# Changes to a minibinder against a NIPSNAP family protein

The target was a NIPSNAP family protein from Acetobacteraceae.

Target sequence: MSVCVETFVLTCRSGSVPQVVAALEAPLVGRAGFLGCWTTELGILNQVVVMIEKLPDDIVWPGSDHGVQGIVQQEWTLHAGTSPQPGLHGGAYEWRLYDILDGCEAQVVGLMEASTPARAEISPAYAVMTASQGASRLLHIWPYADLADRAAKRKLAVESGVWPPKNILPLLGTMQSSILTPVAFSPSR

Starting binder: MSEFDELVEKLYKVFEERNWKFTEEEKKQLKEYLERLAKPLKGRKLIEQIIQILADYYVDVTEDDFR

Predicted starting complex, target first:
Amino acid sequence: MSVCVETFVLTCRSGSVPQVVAALEAPLVGRAGFLGCWTTELGILNQVVVMIEKLPDDIVWPGSDHGVQGIVQQEWTLHAGTSPQPGLHGGAYEWRLYDILDGCEAQVVGLMEASTPARAEISPAYAVMTASQGASRLLHIWPYADLADRAAKRKLAVESGVWPPKNILPLLGTMQSSILTPVAFSPSR
Amino acid sequence: MSEFDELVEKLYKVFEERNWKFTEEEKKQLKEYLERLAKPLKGRKLIEQIIQILADYYVDVTEDDFR
């Protein structure tokens, strides 16, 4: 089975995100496998999100002296032929996180794989992936130039009938979405 | 007919007006999803919640669409 990535969500004290971002630059920049670093523009604030390819080396994370209150690690399995890559993808990344109902993961993945090629002709996904352990969840990530571009691409996708994936809703629990902004040193921006 | 049912009927009319390609089964699935996930709010708060859930589903509508 294919490539895995990890996300690390750093919860920060109010007002400390710039310090945490600054502290992340040295351990991350130039590191093989570093894919991106984002802050939340819309959604759960006071977080810094890091995505890396799963590697044997540990990262030295900033601690409470920089305002970090906690770190949540999640490993993800990539699907739909997605392979998040460094590059210029846009200034607004829509992170969509869905709970998958018990026993439905294979069916959800199948529907995403069936729908993603047509959707990519409008705007391609950065990643489509499921949690490798723990609660069954789908994370799919869509970069856009900006929020106006997001609105136009979403409208076209619905109008053309290529998105949202057919028959997926009965398989899902809560859906969440956030807009994340890449930091200056992020390889994906 | 409940307030929720009335709002869903207005939503279906928006789908028709915009020529969005949702089948009858998909509309049923959306109504059942909203019934399962929406909190029992009323009035403007119910509309705001439905708009947010729909946005999370990629369906962008506004309060004016429910008038």

All structures and binding outcomes here were computed, not measured.

## Step 1: K21F and I53L

With K21F and I53L, the binder scored far below its parent, the starting design. Its loop residue K21 had hydrogen-bonded to the backbone of target E159 and touched G161, whereas phenylalanine found no lasting partner. Neighboring F22 also lost target V158 and P164. Position 53, in helix 3, grazed target M175 before and after, so the loop is the likelier, though unproven, cause.

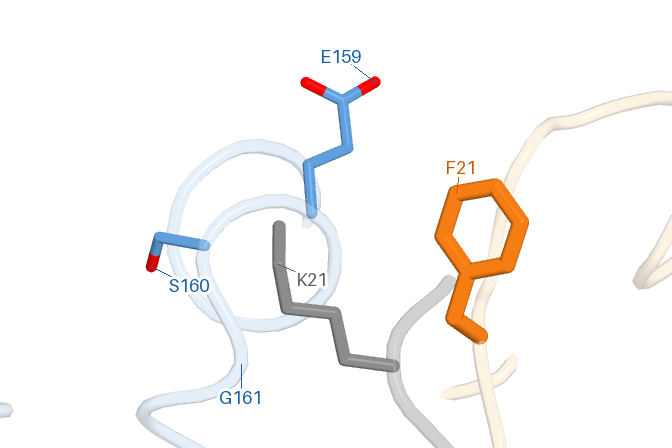
K21F near target E159, S160 and G161, with the old side chain gray, the new one orange and target residues blue. Dashes in these pictures mark polar contacts in a single prediction; the discussion ignores those that don't recur across predictions.

## Step 2: N19G and A55F

The calculation strongly disfavored N19G with A55F. Glycine gave up a faint loop contact with target E159. In helix 3, F55 kept the backbone hydrogen bond to target R154 and reached S177, but binder F22 left target V158 and P164. Either a looser loop or added bulk could explain this.

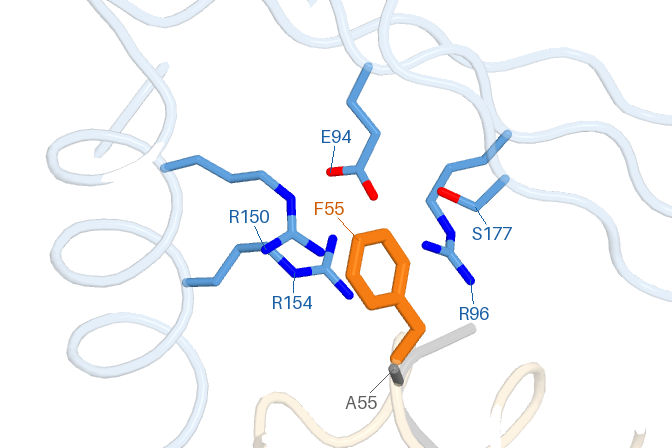
A55F beside target R96, R154 and S177.

## Step 3: D56M

D56M was expected to hurt binding badly. In helix 3, the aspartate had hydrogen-bonded to target S177 and, through its backbone, to R96. Methionine instead lay against target P164, I168, L169 and M175, while binder F22 lost its contacts. The extra hydrophobic contact apparently could not replace a polar anchor.

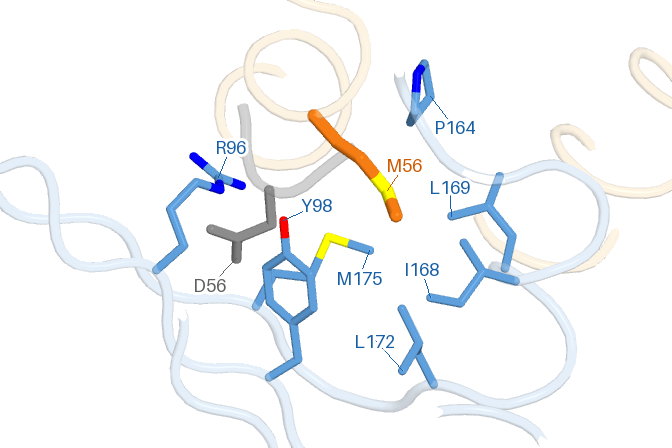
D56M near target R96, P164, L169 and M175, with the old binder laid onto the new pose.

## Step 4: Y58G

Y58G ranked better and became the parent. This loop tyrosine had rested against target R96, R154 and W163 and hydrogen-bonded to R119 and Y144; glycine only skimmed R96, R154 and V158. However, binder Y57 gained a backbone hydrogen bond to target R96, and binder V59 reached P164. Removing the ring may have let its neighbors settle more closely.

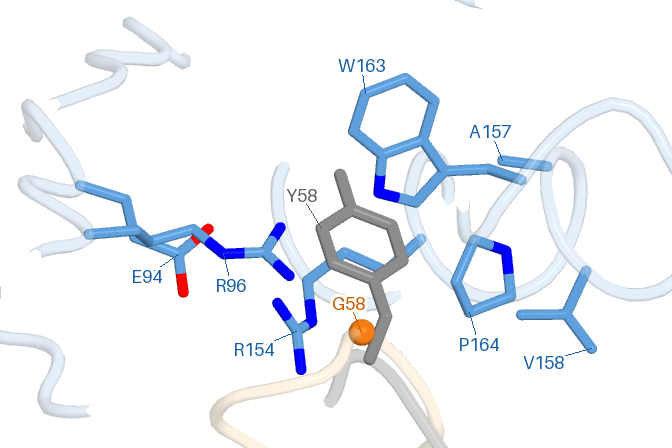
Y58G among target R96, R154, V158 and W163.

## Step 5: Y33P and D56E

Together, Y33P and D56E were predicted to diminish binding sharply. In helix 2, Y33 had covered target L169, L172 and M175 and hydrogen-bonded to the G173 backbone. Proline, which tends to disrupt helices, kept only L169. The longer E56 formed a salt bridge with target R96 and a hydrogen bond to Y98, but abandoned S177, and the binder moved. Either change could have been responsible.

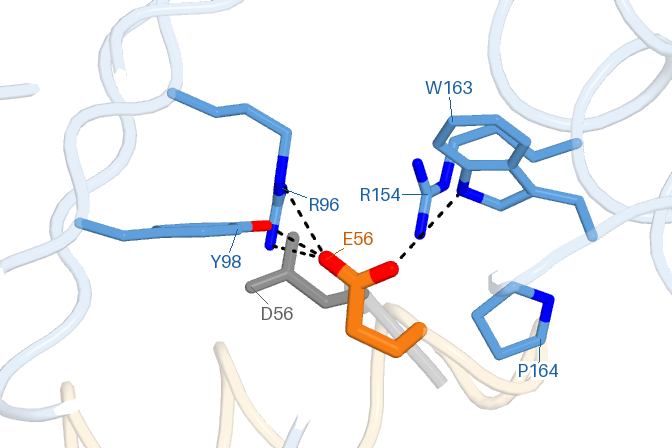
D56E near target R96 and Y98, with the old binder laid onto the new pose.

## Step 6: W20F and E63I

The pair W20F and E63I ranked much worse than the parent. The loop tryptophan had spanned target V158 and E159, while the smaller ring reached only V158. The binder repositioned, and its F22 and E26 lost contacts. Loop position 63 stayed clear of the target, which suggests, without proving, that W20F mattered more.

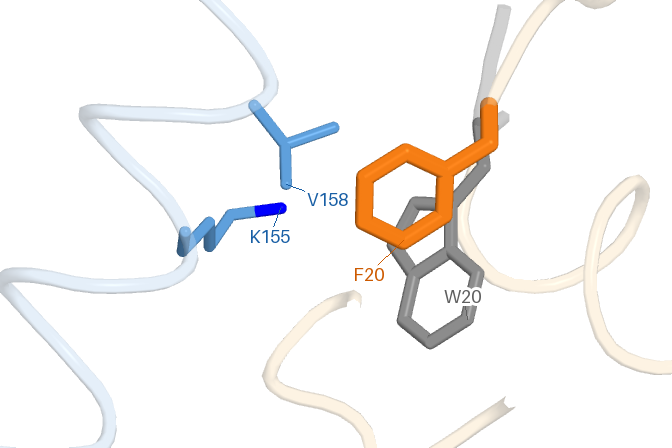
W20F near target K155 and V158, with the old binder laid onto the new pose.

## Step 7: W20Y

On its own, W20Y scored far below the parent. Like phenylalanine, tyrosine retained target V158 but not E159. Farther away, binder D56 lost its backbone bond to target Y98, and binder V59 left P164. Tryptophan's broader ring system seems to suit this surface better than either single ring.

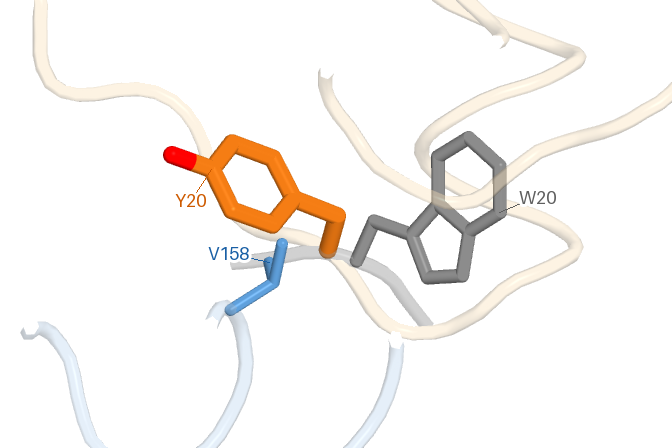
W20Y at target V158, with the old binder laid onto the new pose.

## Step 8: F22V and Q52I

F22V with Q52I was heavily disfavored by the calculation. The shorter V22 lost the loop's hold on target V158 and P164. In helix 3, Q52 had only brushed target S177, whereas I52 met M175, Q176 and S177 and made a backbone bond to R96. The binder slid, and its D56 lost backbone bonds to target R96 and Y98, so the new contacts may have reflected a poorer placement.

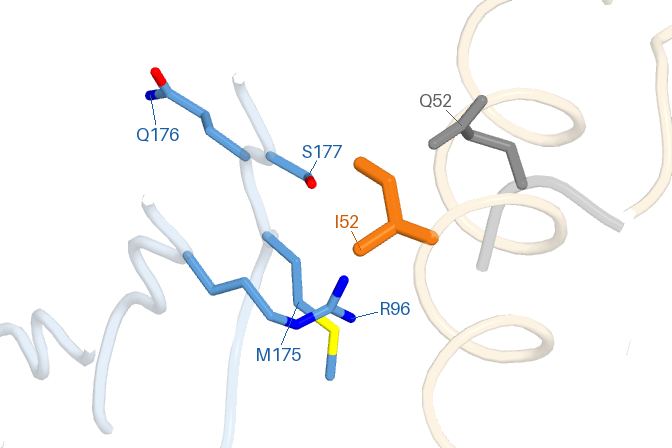
Q52I against target R96, M175, Q176 and S177.

## Step 9: E26L

A large drop in predicted binding followed E26L. The helix 2 glutamate had lain against target K166 and formed a salt bridge with it, while leucine made no persistent contact. New polar contacts elsewhere, including binder D60 with target R150, did not compensate. An acid probably suits this lysine's neighborhood better than a hydrocarbon does.

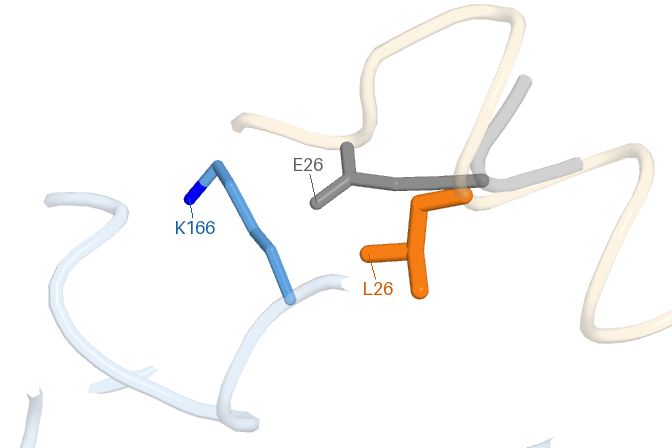
E26L near target K166.

## Step 10: A55V

A55V ranked far worse. Both residues made the same backbone hydrogen bond to target R154, so the contacts did not explain the result. Valine's branching is less comfortable in helices, and bulk could have been a problem for both valine and the earlier phenylalanine.

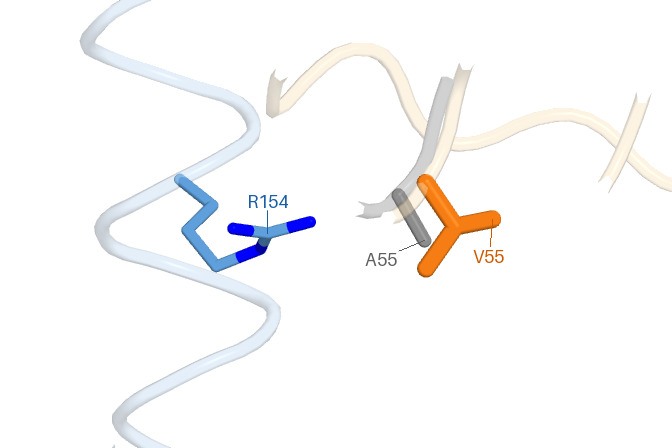
A55V beside target R154.

## Step 11: L30E and Y33W

Combining L30E and Y33W was expected to hurt greatly, and the binder could not be placed reliably. In the parent, both helix 2 residues had touched target L169. A charge beside that leucine or an oversized ring at position 33 might have spoiled the fit, but the new contacts were unknown.

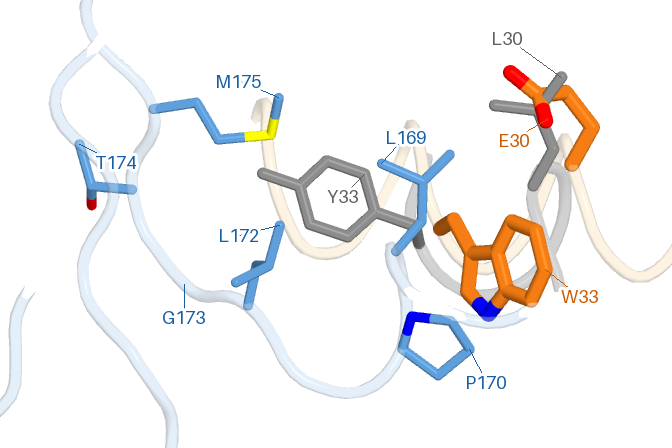
Y33W and L30E near target L169, L172, G173 and M175.

## Step 12: L46I

L46I scored far below the parent, although neither side chain at this helix 3 position engaged the target. Binder R36 lost its hydrogen bond to the backbone of target L169. Altered packing within the binder might have spread to the interface, but the contacts offered little explanation.

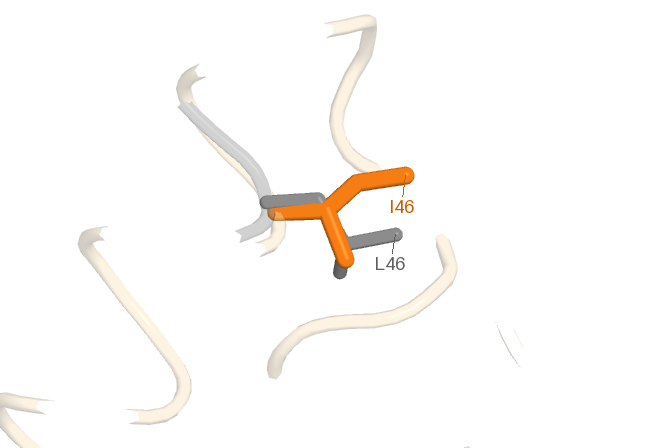
L46I, with no target residue close enough to draw.

## Step 13: W20F and Y33F

The calculation strongly disfavored W20F with Y33F and gave no trustworthy binding arrangement. F20 offered a smaller ring than the one that had covered target V158 and E159. F33 lacked the hydroxyl that presumably bonded to the backbone of target G173. Their separate costs could not be told apart.

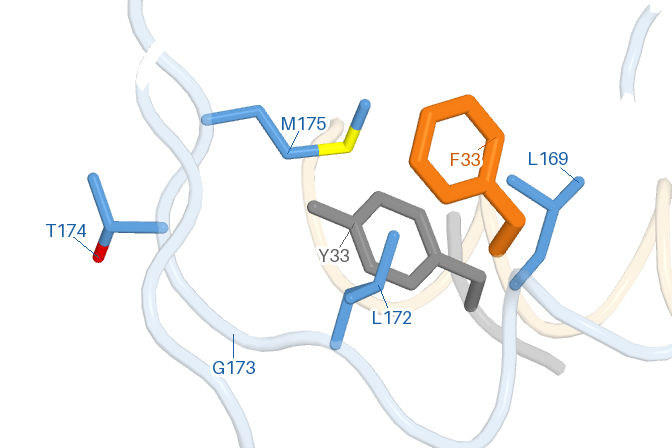
Y33F near target L169, L172, G173 and M175.

## Step 14: D56Y and G58W

D56Y and G58W together ranked far below the parent. Y56 preserved the backbone bonds to target R96 and Y98 but no longer hydrogen-bonded to S177. W58 made a backbone bond to target R154 and leaned on P164, which binder F22 and V59 both lost. The restored bulk may have displaced them, although neither change was isolated.

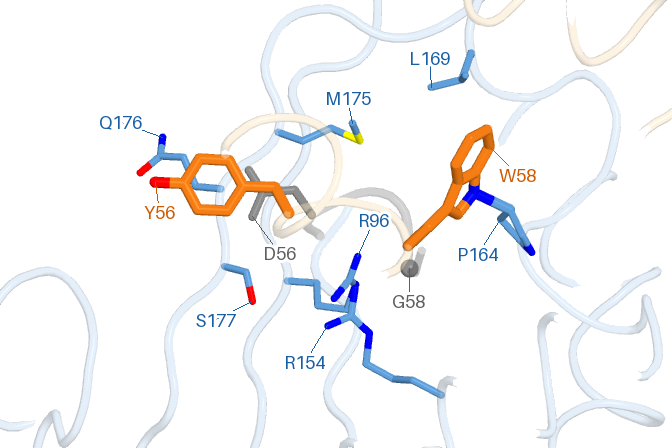
D56Y and G58W among target R96, R154, P164 and S177.

## Step 15: D56M

Made in the parent carrying G58, D56M was again predicted to diminish binding steeply. Methionine touched target Y98, P164, L169 and M175, but the aspartate's hydrogen bonds vanished and the binder shifted. Every replacement at position 56 had lost hydrogen bonding to target S177, suggesting that this link helped position helix 3.

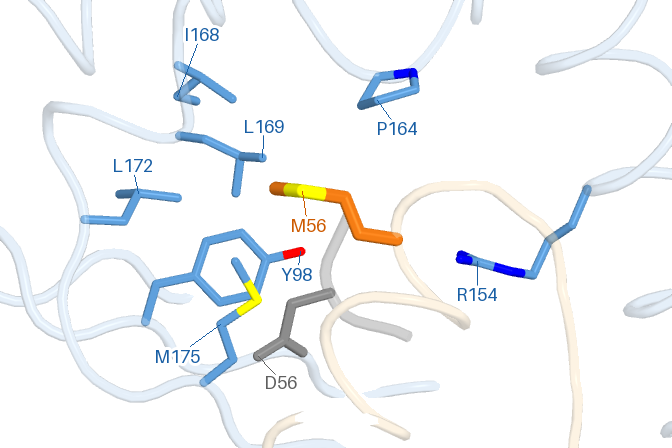
D56M near target Y98, P164, L169 and M175, with the old binder laid onto the new pose.

## Step 16: L37Q and V59M

L37Q with V59M scored above the parent and was carried forward. In helix 2, L37 had grazed target T174, and Q37 similarly skimmed G173 and T174. The longer loop residue M59 kept target P164 and added V158. Binder F22 left those residues for target K166, binder E26 lost its salt bridge, and binder Y57 gained a hydrogen bond to the P165 backbone. Methionine plausibly took over the hydrophobic patch, but neither change was tested alone.

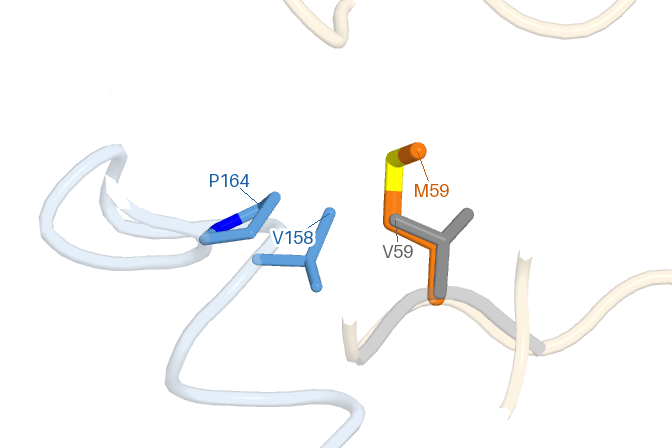
V59M against target V158 and P164.

## What the predictions favor

The best design carried L37Q, Y58G and V59M. It ranked far better than the start, with a confidently predicted interface.

Final binder: MSEFDELVEKLYKVFEERNWKFTEEEKKQLKEYLERQAKPLKGRKLIEQIIQILADYGMDVTEDDFR

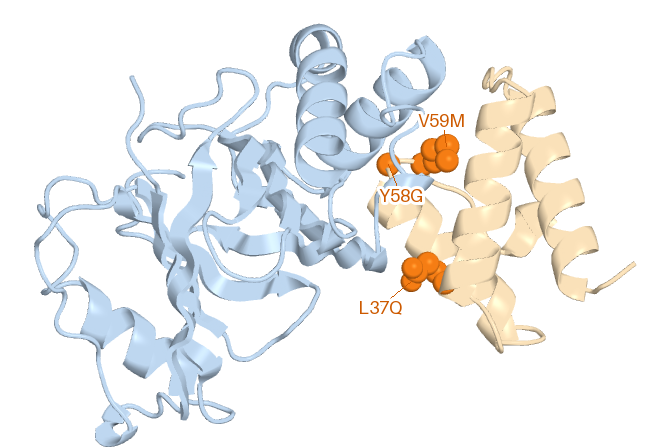
The final complex, with the target pale blue, the binder pale orange and the changed side chains as orange spheres.

The predictions favored hydrophobic cover for two target patches: binder L30, Y33 and Y57 around L169 and M175, and binder W20, Y57 and M59 around V158 and P164. Tryptophan was preferred at position 20, and tyrosine, able both to pack and to hydrogen-bond, held up at 33.

Polar binder residues completed the fit. D56 supplied a short acid for target S177, with its backbone bonded to R96 and Y98. Q29 met target N167, R36 bound the backbone of L169 and L172, and D60 paired with R154. Glutamate outranked leucine at 26, though its salt bridge to target K166 did not survive in the final design.

Small residues were favored at binder positions 55 and 58. The calculations argued against adding bulk there, shrinking W20, replacing D56 or assuming that a conservative change away from the interface, such as L46I, is harmless.